# Editing a minibinder against a GDSL lipolytic enzyme

Target, a G-D-S-L lipolytic enzyme from Eubacteriales (possibly one domain of it): MDYENITERRILVFGDSNTYGYDPERDGRYGETERYPCRIQALLGPGWTVIEEGLPGRTAVFDDPVTEGLCGLSYLTPCMMSHAPLDTLVVMLGTNDTKERFGCNAYLIAQGIGRLLKKAADTDAWRDKPDILAVCPAPIVPAYESLVFRNALGGGCAEKAAALAQELEPVVLQLGARFLDAGRVPGVEVHPLDGIHLTRSAHAALAQALVEVLKT

Starting design, a 64-residue minibinder: MITPEQMDTKLKMLIAIAKKRGLPDDEKFLKDAYKIFKANGGKLSDEDIKIVNAIDDRLTQNKI

The two are predicted to dock like this:
Amino acid sequence: MDYENITERRILVFGDSNTYGYDPERDGRYGETERYPCRIQALLGPGWTVIEEGLPGRTAVFDDPVTEGLCGLSYLTPCMMSHAPLDTLVVMLGTNDTKERFGCNAYLIAQGIGRLLKKAADTDAWRDKPDILAVCPAPIVPAYESLVFRNALGGGCAEKAAALAQELEPVVLQLGARFLDAGRVPGVEVHPLDGIHLTRSAHAALAQALVEVLKT
Amino acid sequence: MITPEQMDTKLKMLIAIAKKRGLPDDEKFLKDAYKIFKANGGKLSDEDIKIVNAIDDRLTQNKI
Repeated sequence: MDYENITERRILVFGDSNTYGYDPERDGRYGETERYPCRIQALLGPGWTVIEEGLPGRTAVFDDPVTEGLCGLSYLTPCMMSHAPLDTLVVMLGTNDTKERFGCNAYLIAQGIGRLLKKAADTDAWRDKPDILAVCPAPIVPAYESLVFRNALGGGCAEKAAALAQELEPVVLQLGARFLDAGRVPGVEVHPLDGIHLTRSAHAALAQALVEVLKT
Repeated sequence: MITPEQMDTKLKMLIAIAKKRGLPDDEKFLKDAYKIFKANGGKLSDEDIKIVNAIDDRLTQNKI
């Protein structure tokens, strides 16, 4: 496919409610000056196009028996192809894969994300070569067990989320992709209202860290 | 075991959700439960806790 007339560098940001920008204070969505994909666009400026593909509830590989259309693996290929050409894919998934109903530990969740990333690399949507940045999400904190959304997630999510970065990093690097642990970025934290979703300031901090990686 | 501080956080968030979505019966129940909770030293009856949890389930399913 000839893309000579498409000159902007194109970045697809694929994720869940934290990429969507769920705002737990308002039961709403962080605005275009607040949620991290839009902040990345603003920080990068002209010559770049940041494409948002955040879906509340999205998993890496699980079909959710409660809600259709949440499996990242099932949507990834048509999503990437519809937004072609892509220069970089940013994936931040794993939070919803910790849900009790999926029955997988952090090792298995990391393997599922690896399968998603391999599918992405093999998808016919790249301008040139695959360039994937896999982001381990900031962990769900133990307090979520007593807060809103606990029954939507089930139990044990915080332990799995805390273990995910350690299991995910080697999988990502073996695939030749780049890795960022959002949970270790200064200022990235989850909101105390639900123990799950990023604060407004966490979106800002995450966007700053991602831009630094994207420009290298 | 939910602490009084955690229940306070949960009730406040559920009230905000019920208000935002225009659910006056849920909003009224939750506001009344919150008043009882504050008046009784951070306690609700087991029956009221079950209703709060049922509202939580209904309002938060598939939101994340």

The site on the target is mostly loops, including Y22 and P24 to G28, L147 to F149, and P192 to D194, with A143, S146 and N151 to L153 in nearby helices. All structures and outcomes here are model predictions, and none has been tested experimentally.

Each round changes the binder and compares it with the reference, the best design so far. The first reference is the starting design, which the model cannot place on the target with confidence.

## Round 1: D56N

Predicted affinity after D56N stands far above that of the reference. The binder now has a well-defined position, with N56 in its third helix resting against target V148 and hydrogen bonding to that residue's backbone. Asparagine is about the size of aspartate, but it is neutral and can donate a hydrogen bond, which plausibly suits a spot beside a hydrophobic residue. D56N is carried forward.

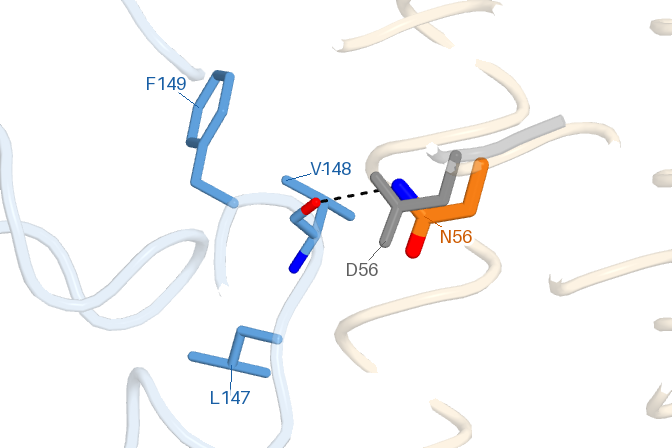
D56N beside target L147, V148 and F149, with the old side chain in gray, the new one in orange and target residues in blue. These views use one predicted model apiece and draw its polar contacts as dashes; a bond that most other predictions lack is treated as absent in the text.

## Round 2: T9L

Our model suggests that T9L enhances recognition of the target. In the binder's first helix, T9 lies against target L147 and L193. Leucine keeps L193 and trades L147 for P192, while binder M13 gains contact with target Y22. A larger, fully nonpolar side chain seems a better match for this proline and leucine surface. T9L joins the reference.

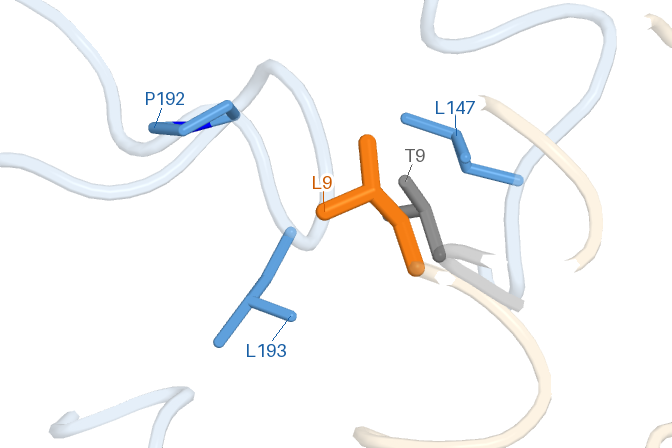
T9L with target L147, P192 and L193.

## Round 3: I2V, L14V and D57Q

Consider I2V, L14V and D57Q, which together are predicted to worsen binding. In the first helix, shortening L14 to valine leaves it only grazing target V148. Near the N-terminus, V2 sits more fully against target S146 than I2 does, and in the third helix Q57 keeps the hydrogen bond to target N151. Binder L9 and K10 also reach target L147. Weaker packing at position 14 is a plausible cause, but no change is isolated. The reference stays.

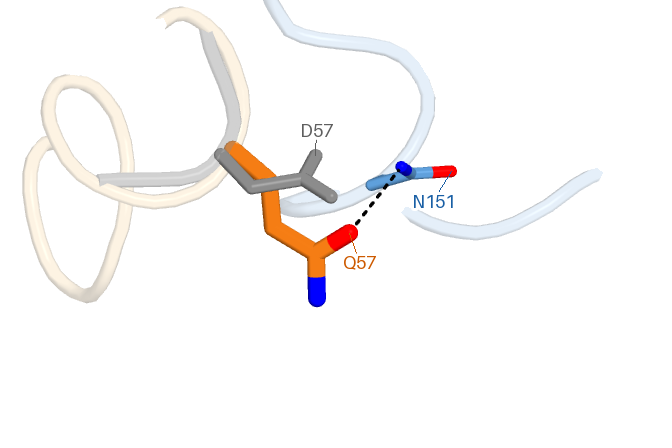
D57Q with target N151.

## Round 4: K12R, K20E and R21Y

The combination of K12R, K20E and R21Y probably impairs binding severely, and the model no longer settles on a placement. All three lie in the first helix. In the reference, K12 just brushes target L193, K20 lies along target D27 and hydrogen bonds to its backbone, and R21 forms a salt bridge with D27. A glutamate at 20 could be repelled by this acidic loop, though the round cannot separate the changes. None is kept.

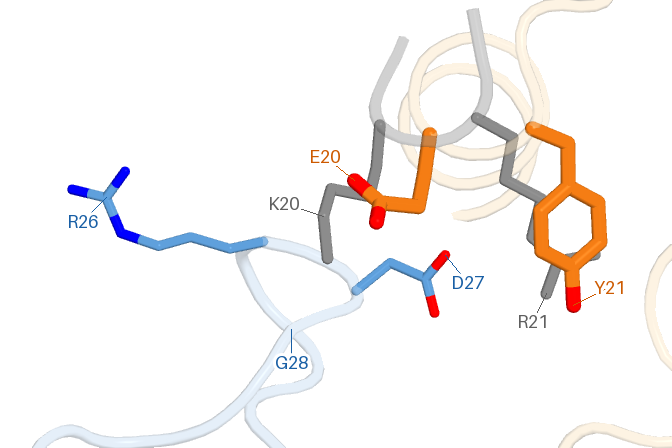
K20E and R21Y with target R26, D27 and G28.

## Round 5: L9W, M13L and A16G

The L9W, M13L, A16G form of the binder is predicted to grip the target far less tightly, and its position becomes uncertain. In the reference, L9 covers target P192 and L193, M13 nestles among target Y22, P24, V148, F149, L193 and D194, and A16 skims target E25 to D27. Tryptophan may be too bulky, and glycine tends to destabilize helices, but neither idea is tested alone. The set is dropped.

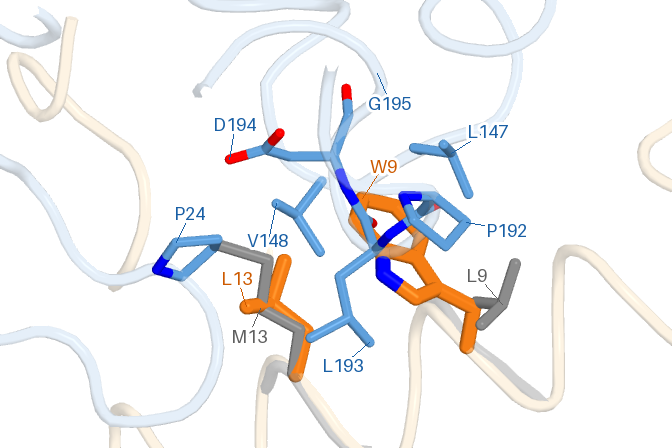
M13L and L9W, laid onto the earlier design's pose, with target P24, L147, V148 and P192 to G195.

## Round 6: K10L

Computed affinity after K10L falls far below that of the reference. Lysine and leucine both rest on target V148 from the first helix. The variant even adds contact between binder I2 and target S146, and a hydrogen bond from binder N53 to target R150. These contacts do not explain the loss. K10 stays.

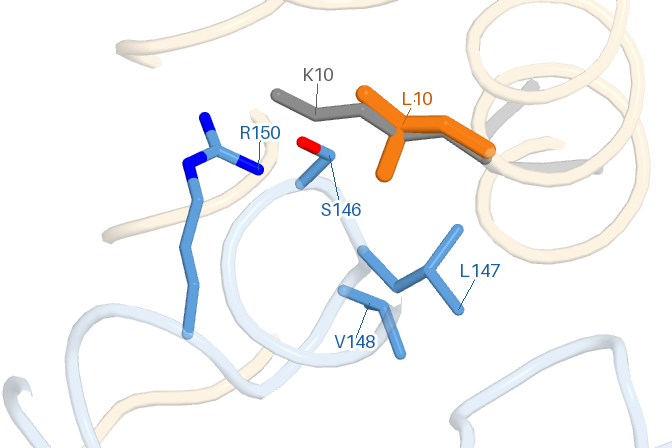
K10L with target S146, L147, V148 and R150.

## Round 7: D57N

Our model suggests that D57N has little effect on recognition of the target. Both side chains hydrogen bond to target N151, so the negative charge appears unnecessary here. The same substitution matters greatly at neighboring position 56, which faces a different partner. The reference keeps D57.

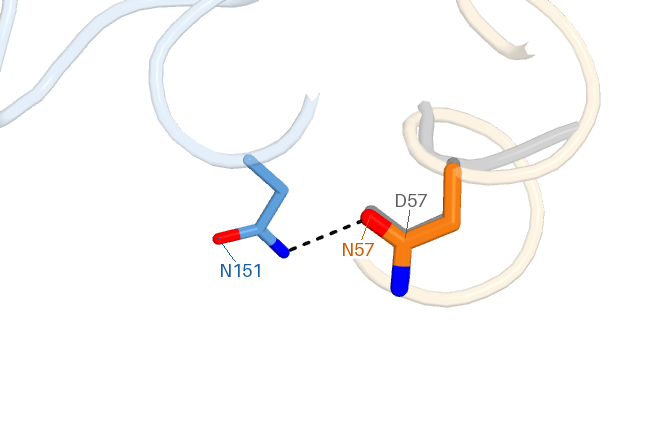
D57N with target N151.

## Round 8: A16I

Consider A16I, which tends to improve binding in the model. Alanine hardly reaches target E25, R26 and D27, whereas isoleucine settles against E25 and R26. Binder I2 also gains contact with target S146. Even charged residues have nonpolar stretches, and isoleucine probably fills the space beside them that alanine leaves open. A16I is carried forward.

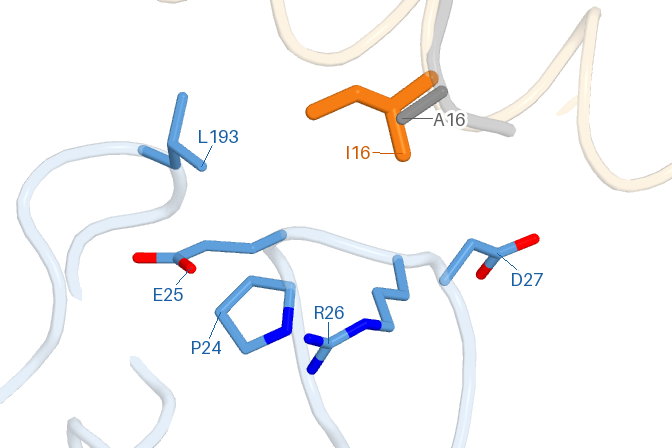
A16I with target P24 to D27 and L193.

## Round 9: R21E, Q61I and K63Y

Together, R21E, Q61I and K63Y probably make little difference to predicted binding. E21 replaces a salt bridge to target D27 with a nearby like charge. In the binder's C-terminal loop, I61 loses glutamine's slight contact with target V66. Y63 gives up lysine's salt bridge to D27 but hydrogen bonds to it, and lies against target Y22, D27 and F149.

Binder I16 also reaches D27, and binder I64 moves from target F149 and L153 to V66. Gains and losses may cancel, or each may be small. The reference is unchanged.

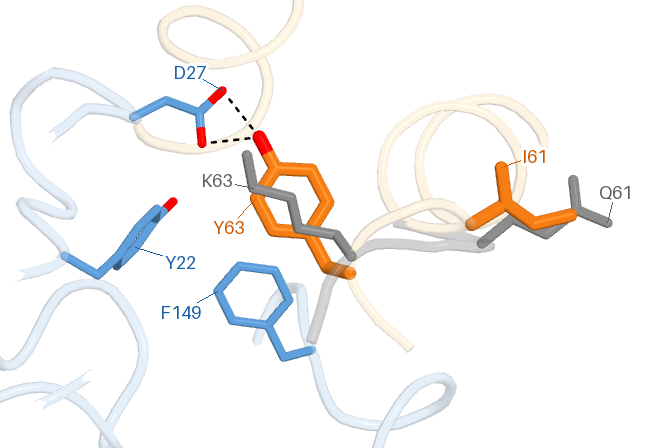
K63Y and Q61I with target Y22, D27 and F149.

## Round 10: I16K

The I16K form of the binder is expected to hold the target much less tightly. Isoleucine sits against target E25 and R26, but lysine only grazes E25, and binder M13 loses target Y22. A positive charge might look suited to a loop containing E25 and D27, yet no salt bridge appears. The position seems to reward nonpolar packing, and target R26 may also disfavor lysine. I16 stays.

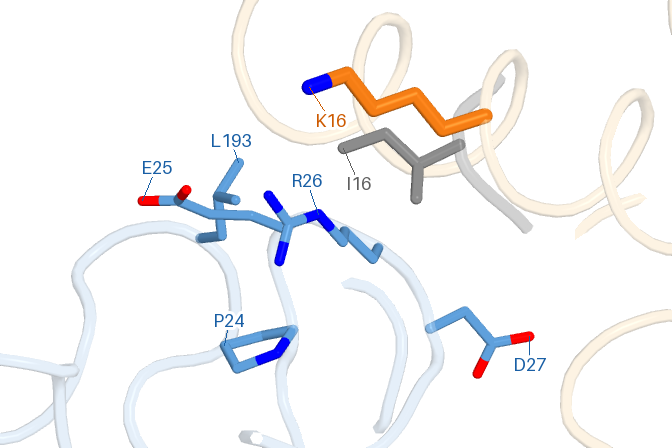
I16K with target P24 to D27 and L193.

## Round 11: Q6H, D57R and K63R

Predicted affinity after Q6H, D57R and K63R stands above that of the reference. Early in the first helix, H6 loses glutamine's hydrogen bond to target S146 but lies against both A143 and S146. R57 gives up the hydrogen bond to target N151 and is only just in contact with it. R63 keeps the salt bridge to target D27 while leaving F149, and binder I64 loses target L153.

With several contacts lost, the gain has no clear explanation and cannot be credited to one change. All three enter the reference.

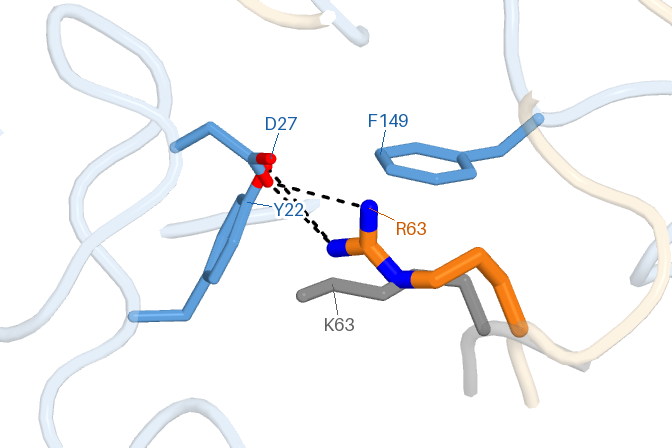
K63R with target Y22, D27 and F149.

## Round 12: K12R

Our model suggests that K12R leaves recognition of the target about the same. Arginine makes fuller contact with target L193 than lysine does, without evident benefit. This makes K12R a less likely cause of the loss in round 4, although the reference has since changed. K12 is retained.

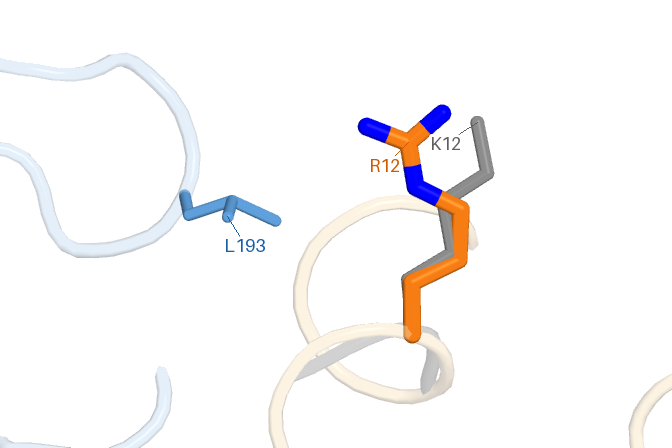
K12R with target L193.

## Round 13: M13H

Consider M13H, which tends to leave predicted binding alone. Histidine keeps methionine's contacts with target V148, F149, L193 and D194, loses P24, and meets Y22 through a hydrogen bond instead of packing. The polar interaction may offset the lost contact. M13 stays.

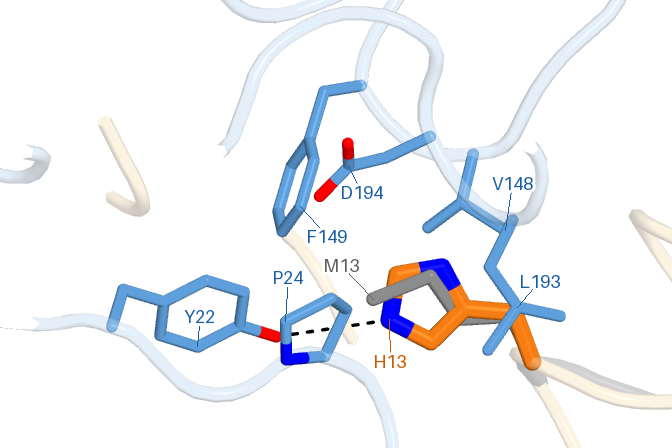
M13H with target Y22, P24, V148, F149, L193 and D194.

## Round 14: L9T, M13L and I16F

According to the model, L9T, M13L and I16F together probably impair binding substantially. T9 returns to target L147 and L193, leaving P192. L13 retains only V148 of methionine's broad target patch, and F16 keeps target R26 but loses E25 and D27. Binder K20 stops lying along D27 and gains a hydrogen bond to the backbone of R26.

Undoing T9L likely contributes, given round 2, and phenylalanine may fit poorly at 16, but their shares are unknown. The set is dropped.

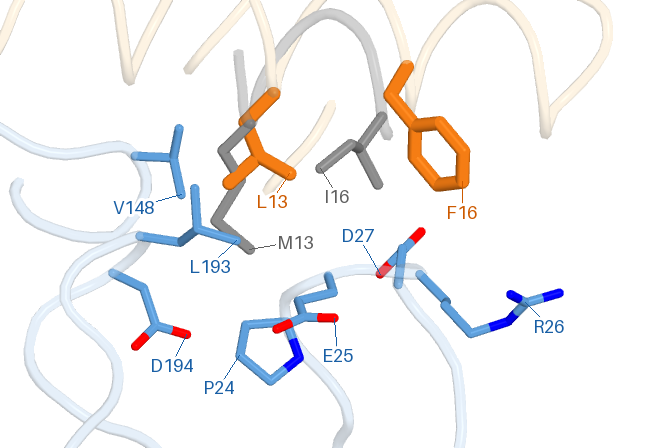
M13L and I16F with target P24 to D27, V148, L193 and D194.

## Round 15: L9Y, L14M and K20E

The L9Y, L14M, K20E form of the binder is modelled as gripping the target far less tightly. Y9 still covers target P192 and L193, but M14 hardly reaches target V148. E20 remains against target D27 without lysine's backbone hydrogen bond, bringing two acids together. The result echoes K20E in round 4 and the looser V148 contact in round 3, though neither position is ever changed alone. The reference stays.

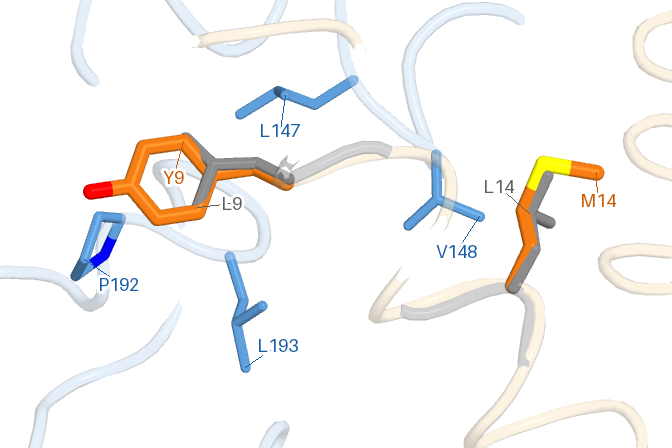
L9Y and L14M with target L147, V148, P192 and L193.

## Round 16: R21E

Computed affinity after R21E is about level with that of the reference. As in round 9, the salt bridge to target D27 gives way to a nearby like charge. That bridge apparently contributes little, perhaps because water screens it, which points further toward K20E as a suspect in round 4. R21 is retained.

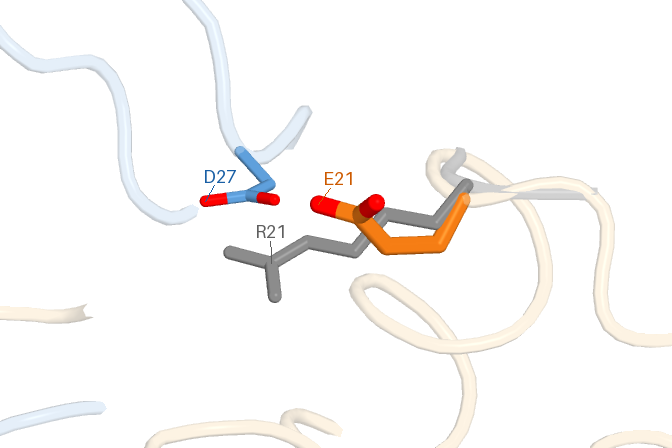
R21E with target D27.

## Round 17: M13L

Our model suggests that M13L does not appreciably affect recognition of the target. Leucine keeps target P24, V148, L193 and D194 while losing Y22 and F149. Since it is tolerated alone, the losses in rounds 5 and 14 more likely come from the changes at 9 and 16, or from the combinations. M13 stays.

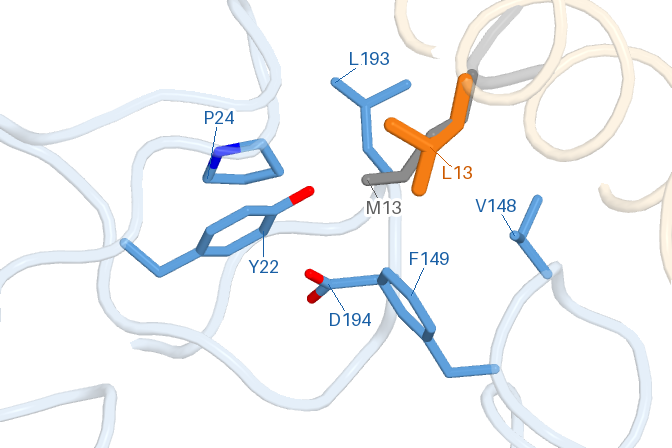
M13L with target Y22, P24, V148, F149, L193 and D194.

## The final design

The best design overall is the reference from round 11, carrying Q6H, T9L, A16I, D56N, D57R and K63R. It is predicted to bind far better than the start, with a confidently modelled interface.

Final sequence: MITPEHMDLKLKMLIIIAKKRGLPDDEKFLKDAYKIFKANGGKLSDEDIKIVNAINRRLTQNRI

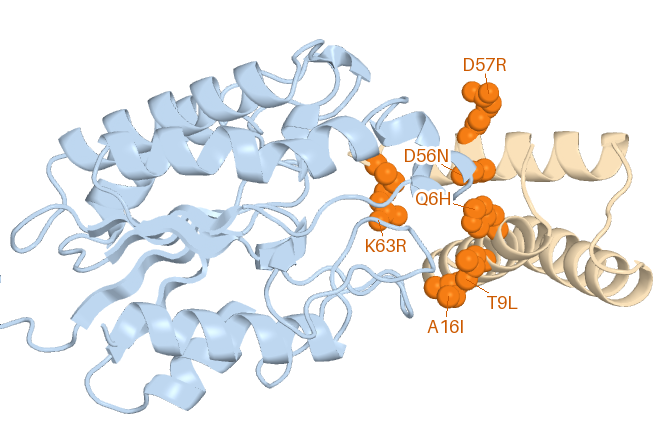
The final complex, with the target in pale blue, the binder in pale orange and side chains that differ from the start as orange spheres.

## What this target wants from a binder

The predictions favor a first helix that lays medium-sized nonpolar side chains across the target's loops: leucine at 9 against P192 and L193, and isoleucine at 16 against E25 to D27. Between them, binder M13 makes broad contact but can be exchanged for histidine or leucine. Binder L14 rests on target V148, and binder I17 and K20 meet target D27.

In the third helix, the predictions strongly favor asparagine over aspartate at 56, where it hydrogen bonds to the backbone of target V148. Binder T60 adds contact with target F149. H6, R57 and R63 are favored as a set, while position 12 tolerates arginine and position 21 even tolerates charge reversal.

The clearest things to avoid are aspartate at 56, leucine at 10 and lysine at 16, with threonine at 9 and alanine at 16 also predicted to be weaker choices. Aromatics at 9 or 16, glycine at 16, replacements for L14 and glutamate at 20 deserve caution, although they appear only in combinations that score below the reference.